Designing a minibinder against a DUF2267 domain-containing protein

The surface this binder covers on its target, a DUF2267 domain-containing protein from Ohtaekwangia sp., is mostly helical, with a little loop at its edges. It mixes aliphatic and aromatic side chains with polar and charged ones. The binder has 70 residues, arranged as two helices joined by a loop.

Target sequence: MFEAHEVEARKFVGQVAAEMNQPEDHQTVMRVMTSVFHAIRDVITVEESLHLIAQLPLYIKGLYVTEWHLGEKKKMKDKDDFIESLLLKNDKTGALDFGTDEKALTRTKAVIKVLKRKVSPGLIEKLIAQFPADLKDLWYEDAVAGSPAKSIL

Starting binder: MTKEEKEEKLEMIKILFEIDEALKKISNEYLERNEGTDLYEAKKVARDLIEESREDEKELIKDLKEVLAQ

Modelled complex:
């Protein structure tokens, strides 16, 4: 039913808004979500993108598939490449939405955190496997108090 | 149904049509890029995912057309 799809999509957006500490600015949340989805889409294969959208709420799937062209993939190697990709997804608002490295990575992690709640763990592992090594930590909780992997730095 | 509710539902119909168009486009591009390899399996997977999405969209479009006819 149409109303059920709308409710699921609003719940997803509301969860991202909460993770971003932006509970009342859904326009910014929607732009951020779209840009992050498109950056993820550029990293993973078409096959995994199709598996991913099959598990998303219908309206959120719609955001994912906008402006999709297979010939536009760029090889991302590190966080600088990913942040540049985010900035370029919307030339009018990209600097506002992702204008510092901290903001860009924090907002990406917020979207991914909600995505991990919605999507099966098996698919999440397949997505992580397709991410370059420098970008894999976007998929894991940033444990401020004691992340062993981060303490090497 | 209010004017704003009708406008919101029309926007969602546009998104449903855009999803269908995008998936058809990507399916065709994917098959072209995999021409001459394991094309049967790639074609089957792409078709099955697109068809499943279309069935959900058909029900949504039907409901929205009924609302718009009011």

All structures and outcomes here are computed rather than measured, with each effect resting on how a predicted interface is rated. Every variant makes one replacement in the binder and is compared with the best design so far.

1. Is the predicted effect of K25P on affinity positive, negative, or null? Result: Negative. Lys25, in the binder's first helix, hydrogen-bonds to the target's His69. With proline there, the binder has no reliable modelled position on the target. Proline cannot form that bond and lacks the backbone NH a helix relies on, so either loss could be responsible. The starting design stays.

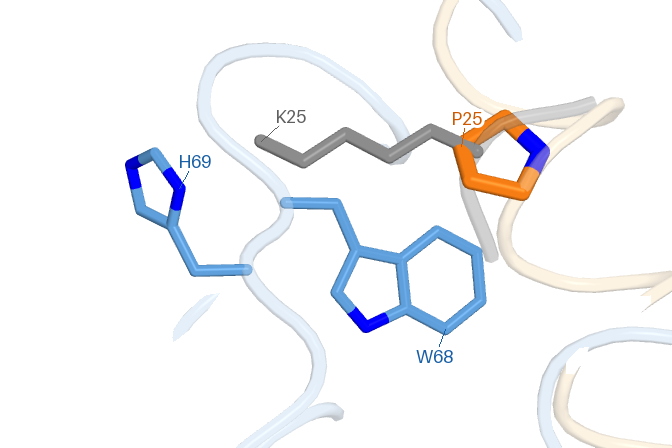
K25P near the target's Trp68 and His69, with the old side chain gray, the new one orange and target residues blue. In every panel, a dashed line is a polar contact in that particular model; the text follows the consensus of the predictions, so the two can differ.

2. For predicted binding, is E7K an upgrade or a downgrade? Result: Neither; a sideways move. Position 7 in the first helix makes no lasting target contact as glutamate or lysine, which probably explains why reversing its charge matters little. Glu7 stays.

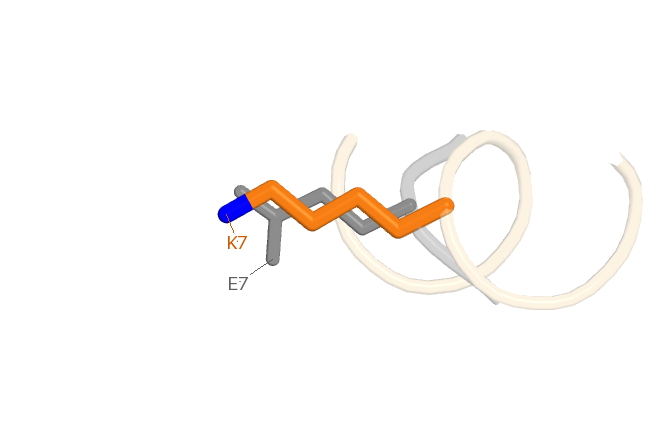
E7K, with no target residue close enough to be drawn.

3. Consider K9Q. Does it raise, lower, or preserve modelled binding? Result: Preserves it. Lys9, in the first helix, rests against the target's Phe2 and forms a salt bridge with its Glu3. Glutamine keeps only the packing, while the binder's Asp63 picks up the target's Met1. The salt bridge appears dispensable, but the replacement is not adopted.

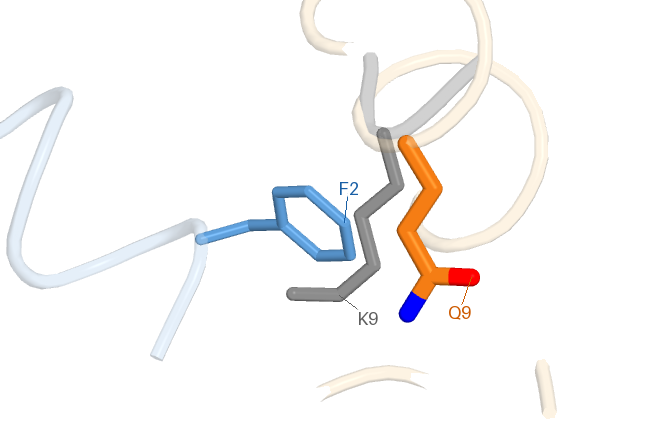
K9Q beside the target's Phe2.

4. Is D56T expected to make the binder stickier? Result: Yes, much stickier. Asp56, in the second helix, has no steady target contact, and threonine only grazes the target's Leu58, but the whole binder shifts. Its Ile13 and Leu16 gain packing on the target's Phe2, and its Met12 on Glu6. Its Glu8 no longer sits near the like-charged Glu6, while its Ile19 and Ala22 lose the target's Lys61 and Val65, respectively. Removing a charge near hydrophobic surface may allow a better fit overall. D56T is carried forward.

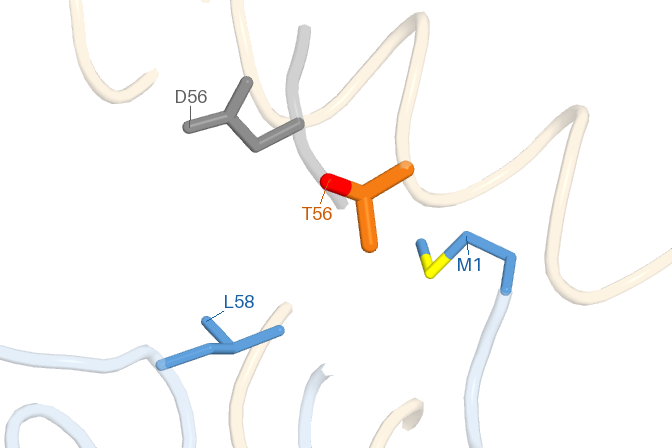
D56T with the target's Met1 and Leu58.

5. Claim: the L39H variant is predicted to bind better than the best design so far. Agree or disagree? Result: Agree, it is predicted to bind better. Leu39, in the binder's loop, lies against the target's Glu47. Histidine keeps that contact and adds a hydrogen bond, plausibly making it a better neighbor for a carboxylate. L39H joins D56T.

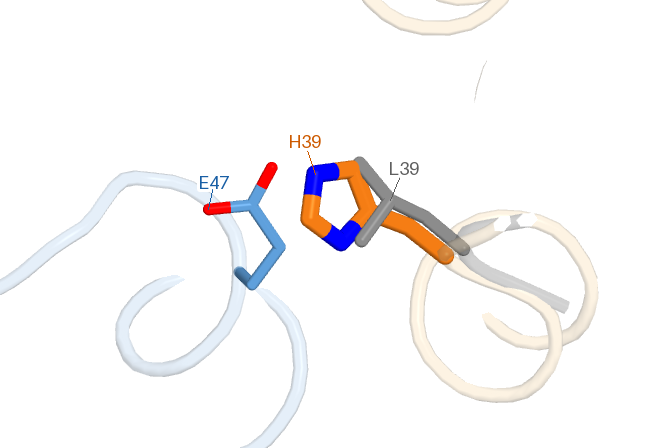
L39H beside the target's Glu47.

6. Suppose L16K were present. Would the binder be predicted to bind more poorly? Result: Yes, more poorly. Leu16, in the first helix, nestles among the target's Phe2, His5, Leu58 and Tyr59, and lysine retains only Tyr59. The binder's Lys9 and Ile13 also lose their packing on Phe2, and its Asp63 loses a hydrogen bond to the Phe2 backbone. A charge seems ill suited to this largely hydrophobic patch, so Leu16 stays.

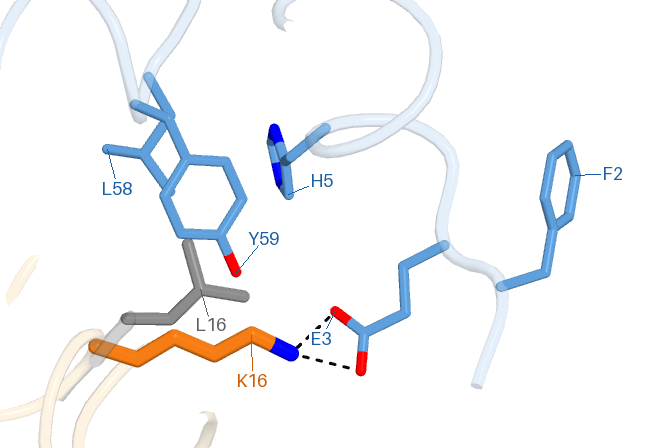
L16K with the target's Phe2, Glu3, His5, Leu58 and Tyr59.

7. Is the computed effect of Y30W on affinity positive, negative, or null? Result: Negative. Tyr30, in the first helix, packs against the target's Val46, Glu47 and Leu50 and hydrogen-bonds to Glu47. Tryptophan keeps the packing but not the bond, and a new contact between the binder's Val45 and the target's His51 does not compensate. The lost bond or the extra bulk could be the cause. Tyr30 stays.

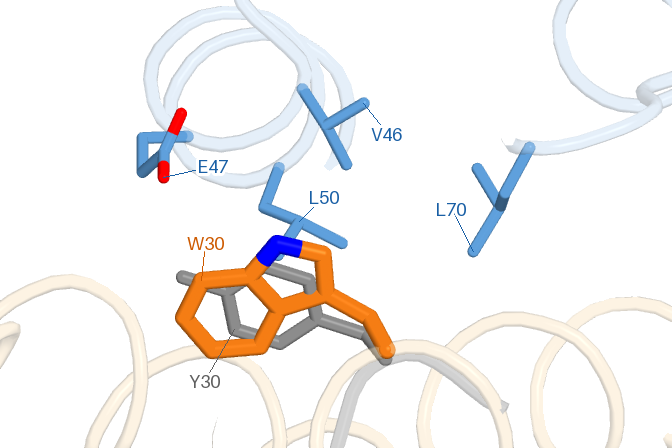
Y30W with the target's Val46, Glu47, Leu50 and Leu70.

8. In the model, is E59M an upgrade or a downgrade for binding? Result: Neither. Glutamate and methionine at this second-helix position both touch the target's Met1. A greasier side chain apparently gains little against the end of the target chain, and Glu59 stays.

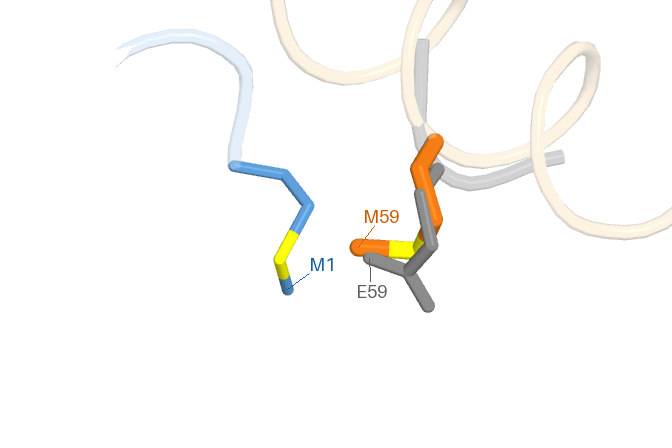
E59M beside the target's Met1.

9. Consider L49V. Does it raise, lower, or preserve predicted binding? Result: Lowers it. Leu49 reaches from the second helix to the target's Ile53, whereas valine holds no steady contact. Valine is shorter and less favorable in a helix, and the lost reach is the likely cost. Leu49 stays.

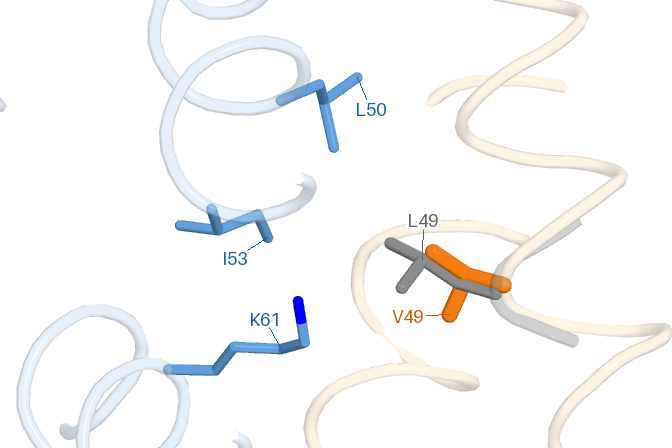
L49V with the target's Leu50, Ile53 and Lys61.

10. Does Y30F make the modelled binder stickier? Result: No, less sticky. Phenylalanine packs on the target's Val46, Glu47 and Leu50 as tyrosine does, but lacks the hydroxyl that bonds to Glu47. Since tryptophan also loses this bond and also fares worse, the hydrogen bond is the simplest explanation for both. Tyr30 is retained.

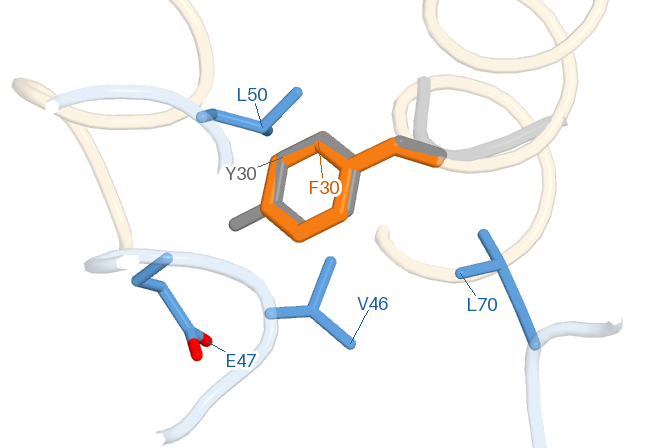
Y30F with the target's Val46, Glu47, Leu50 and Leu70.

11. Claim: R47E improves computed binding over the best design so far. Agree or disagree? Result: Disagree; it is about equal. The binder's Arg47, in the second helix, has no persistent contact with the target, and neither does a glutamate in its place. The target presumably feels little of the charge reversal, and Arg47 stays.

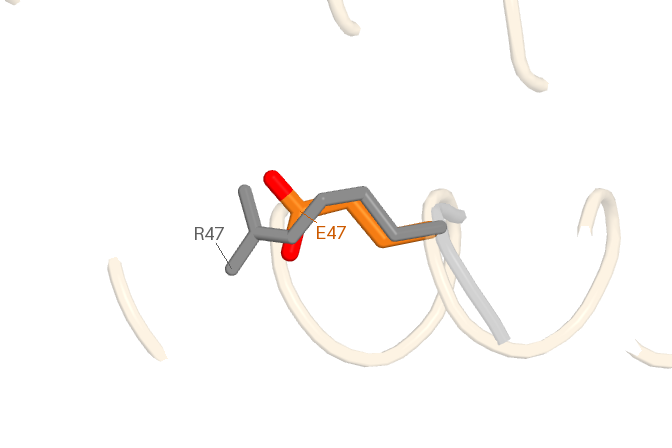
R47E, with no target residue near enough to show.

12. Suppose E29D were present. Would predicted binding become poorer? Result: No, about as good as before. Glu29, in the first helix, leans on the target's Leu70, which the shorter aspartate only brushes. This edge contact seems to contribute little. Glu29 stays.

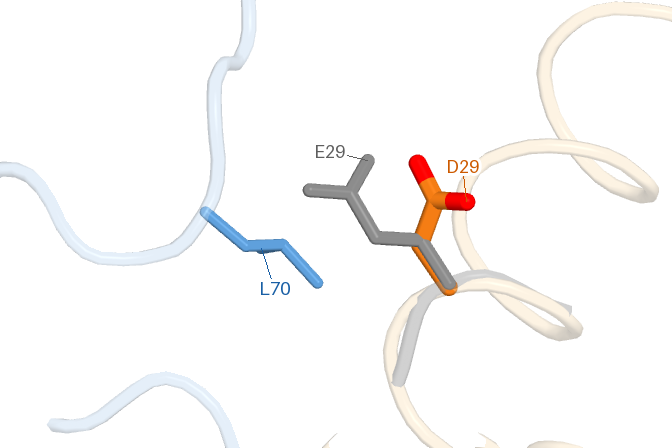
E29D beside the target's Leu70.

13. Is the expected effect of L23P on affinity positive, negative, or null? Result: Null. Proline keeps the contacts that Leu23, in the first helix, makes with the target's Lys61 and Val65. The binder's Asp20, Val45 and Leu49 gain the target's Leu58, His51 and Ala54, respectively, while its Leu16 loses Leu58 and its Ile19 loses Gly62. These trades may cancel, though they do not explain why a mid-helix proline is tolerated here. Leu23 stays.

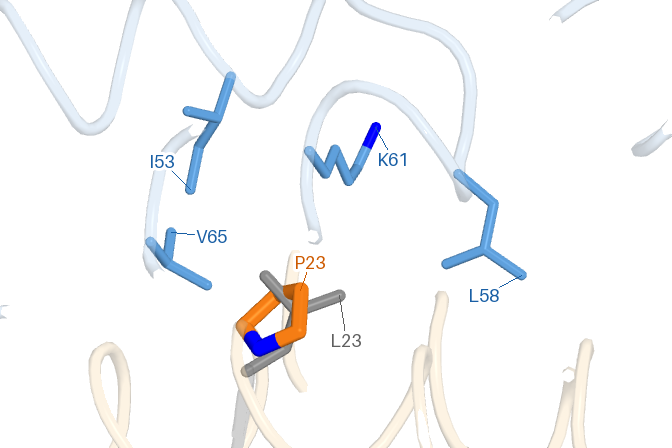
L23P with the target's Ile53, Leu58, Lys61 and Val65.

14. For modelled binding, is L60K an upgrade or a downgrade? Result: Neither; a sideways move. Leu60, in the second helix, touches the target's Met1, and so does lysine, perhaps through its long hydrocarbon stem. The binder's Met12 gains the target's Tyr59 as its Leu16 loses His5. Leu60 stays.

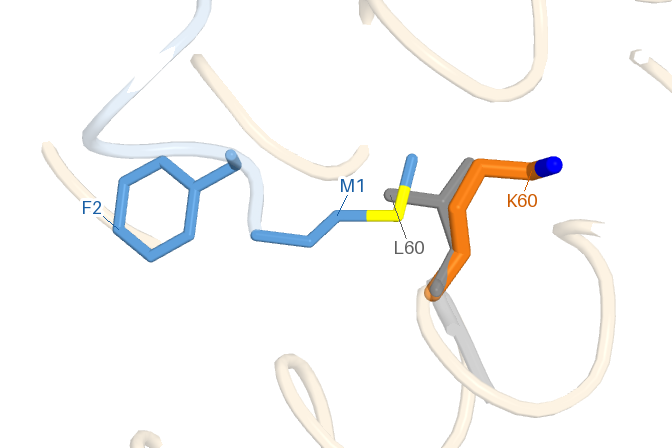
L60K with the target's Met1 and Phe2.

15. Consider D63E. Does it raise, lower, or preserve computed binding? Result: Preserves it. Asp63, in the second helix, packs on the target's Phe2 and hydrogen-bonds to its backbone. The longer glutamate keeps the packing, loses the bond and approaches the target's like-charged Glu3. Phe2 exchanges the binder's Lys9, Met12 and Ile13 for Thr56 and Glu59, and Met12 gains the target's Tyr59. The new packing may offset the losses. Asp63 stays.

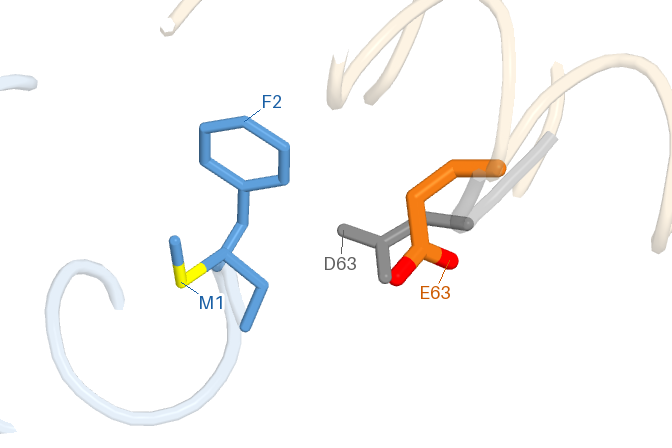
D63E with the target's Met1 and Phe2.

16. Is V45T predicted to make the binder stickier? Result: Yes, stickier. Val45, in the second helix, sits against the target's Leu50. Threonine, similar in shape, keeps that contact and also packs on and hydrogen-bonds to the target's His51. Its hydroxyl seems well matched to a spot where hydrophobic and polar surface meet. V45T is carried forward.

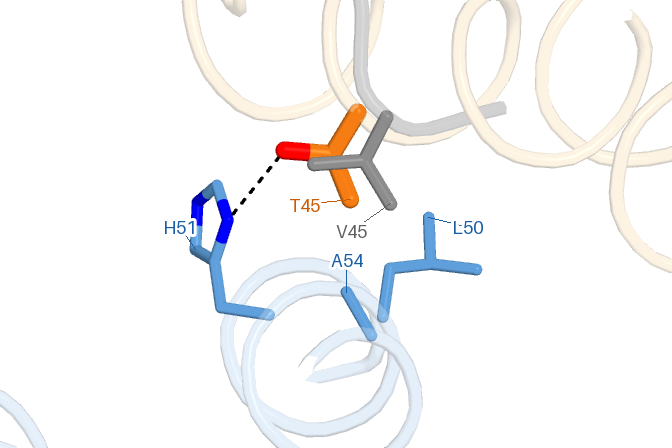
V45T with the target's Leu50, His51 and Ala54.

17. Claim: the L16F variant is expected to bind better than the best design so far. Agree or disagree? Result: Disagree; it is about equal. Phenylalanine meets the same target residues as leucine: Phe2, His5, Leu58 and Tyr59. Taken with the lysine result, this suggests that hydrophobic character matters here and that a ring adds little. Leu16 stays.

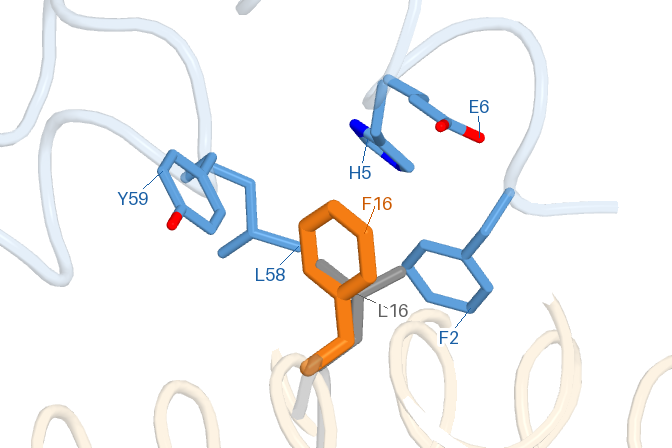
L16F with the target's Phe2, His5, Glu6, Leu58 and Tyr59.

The best design overall carries D56T, L39H and V45T. It is predicted to bind far better than the start, and its interface is modelled with confidence.

Final binder: MTKEEKEEKLEMIKILFEIDEALKKISNEYLERNEGTDHYEAKKTARDLIEESRETEKELIKDLKEVLAQ

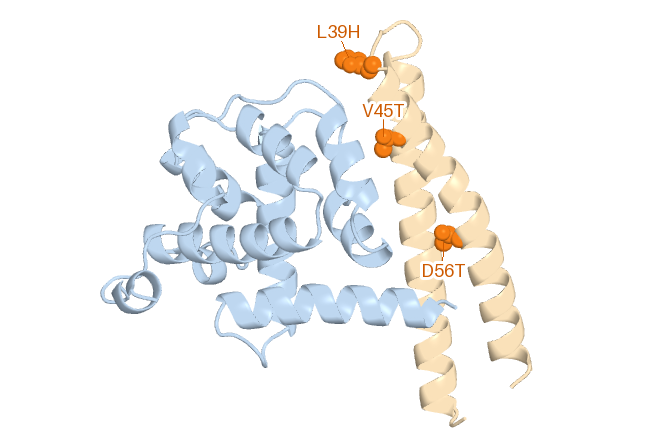
The whole final complex, with the target pale blue, the binder pale orange and the side chains that differ from the start as orange spheres.

What does this target want from a binder? The predictions favor hydrophobic cover for the target's Phe2, Leu58 and Tyr59, supplied by the binder's Met12, Ile13, Ile15, Leu16 and Ile19, with leucine or phenylalanine at position 16. They also favor leucine's reach at binder position 49, toward the target's Ile53, and threonine over aspartate at 56, apparently for the way the whole binder then sits.

Around the target's Glu47 and His51, they favor side chains that can both pack and hydrogen-bond: the binder's Tyr30, His39 and Thr45. The Tyr30 and Thr45 bonds appear in the final model, although His39 shows only packing there. The predictions argue against lysine at binder position 16, proline at 25, valine at 49, and rings at 30 that give up the bond to the target's Glu47. Charge reversals away from the interface, and the replacements tried near the target's Met1 at binder positions 59, 60 and 63, bring no predicted gain.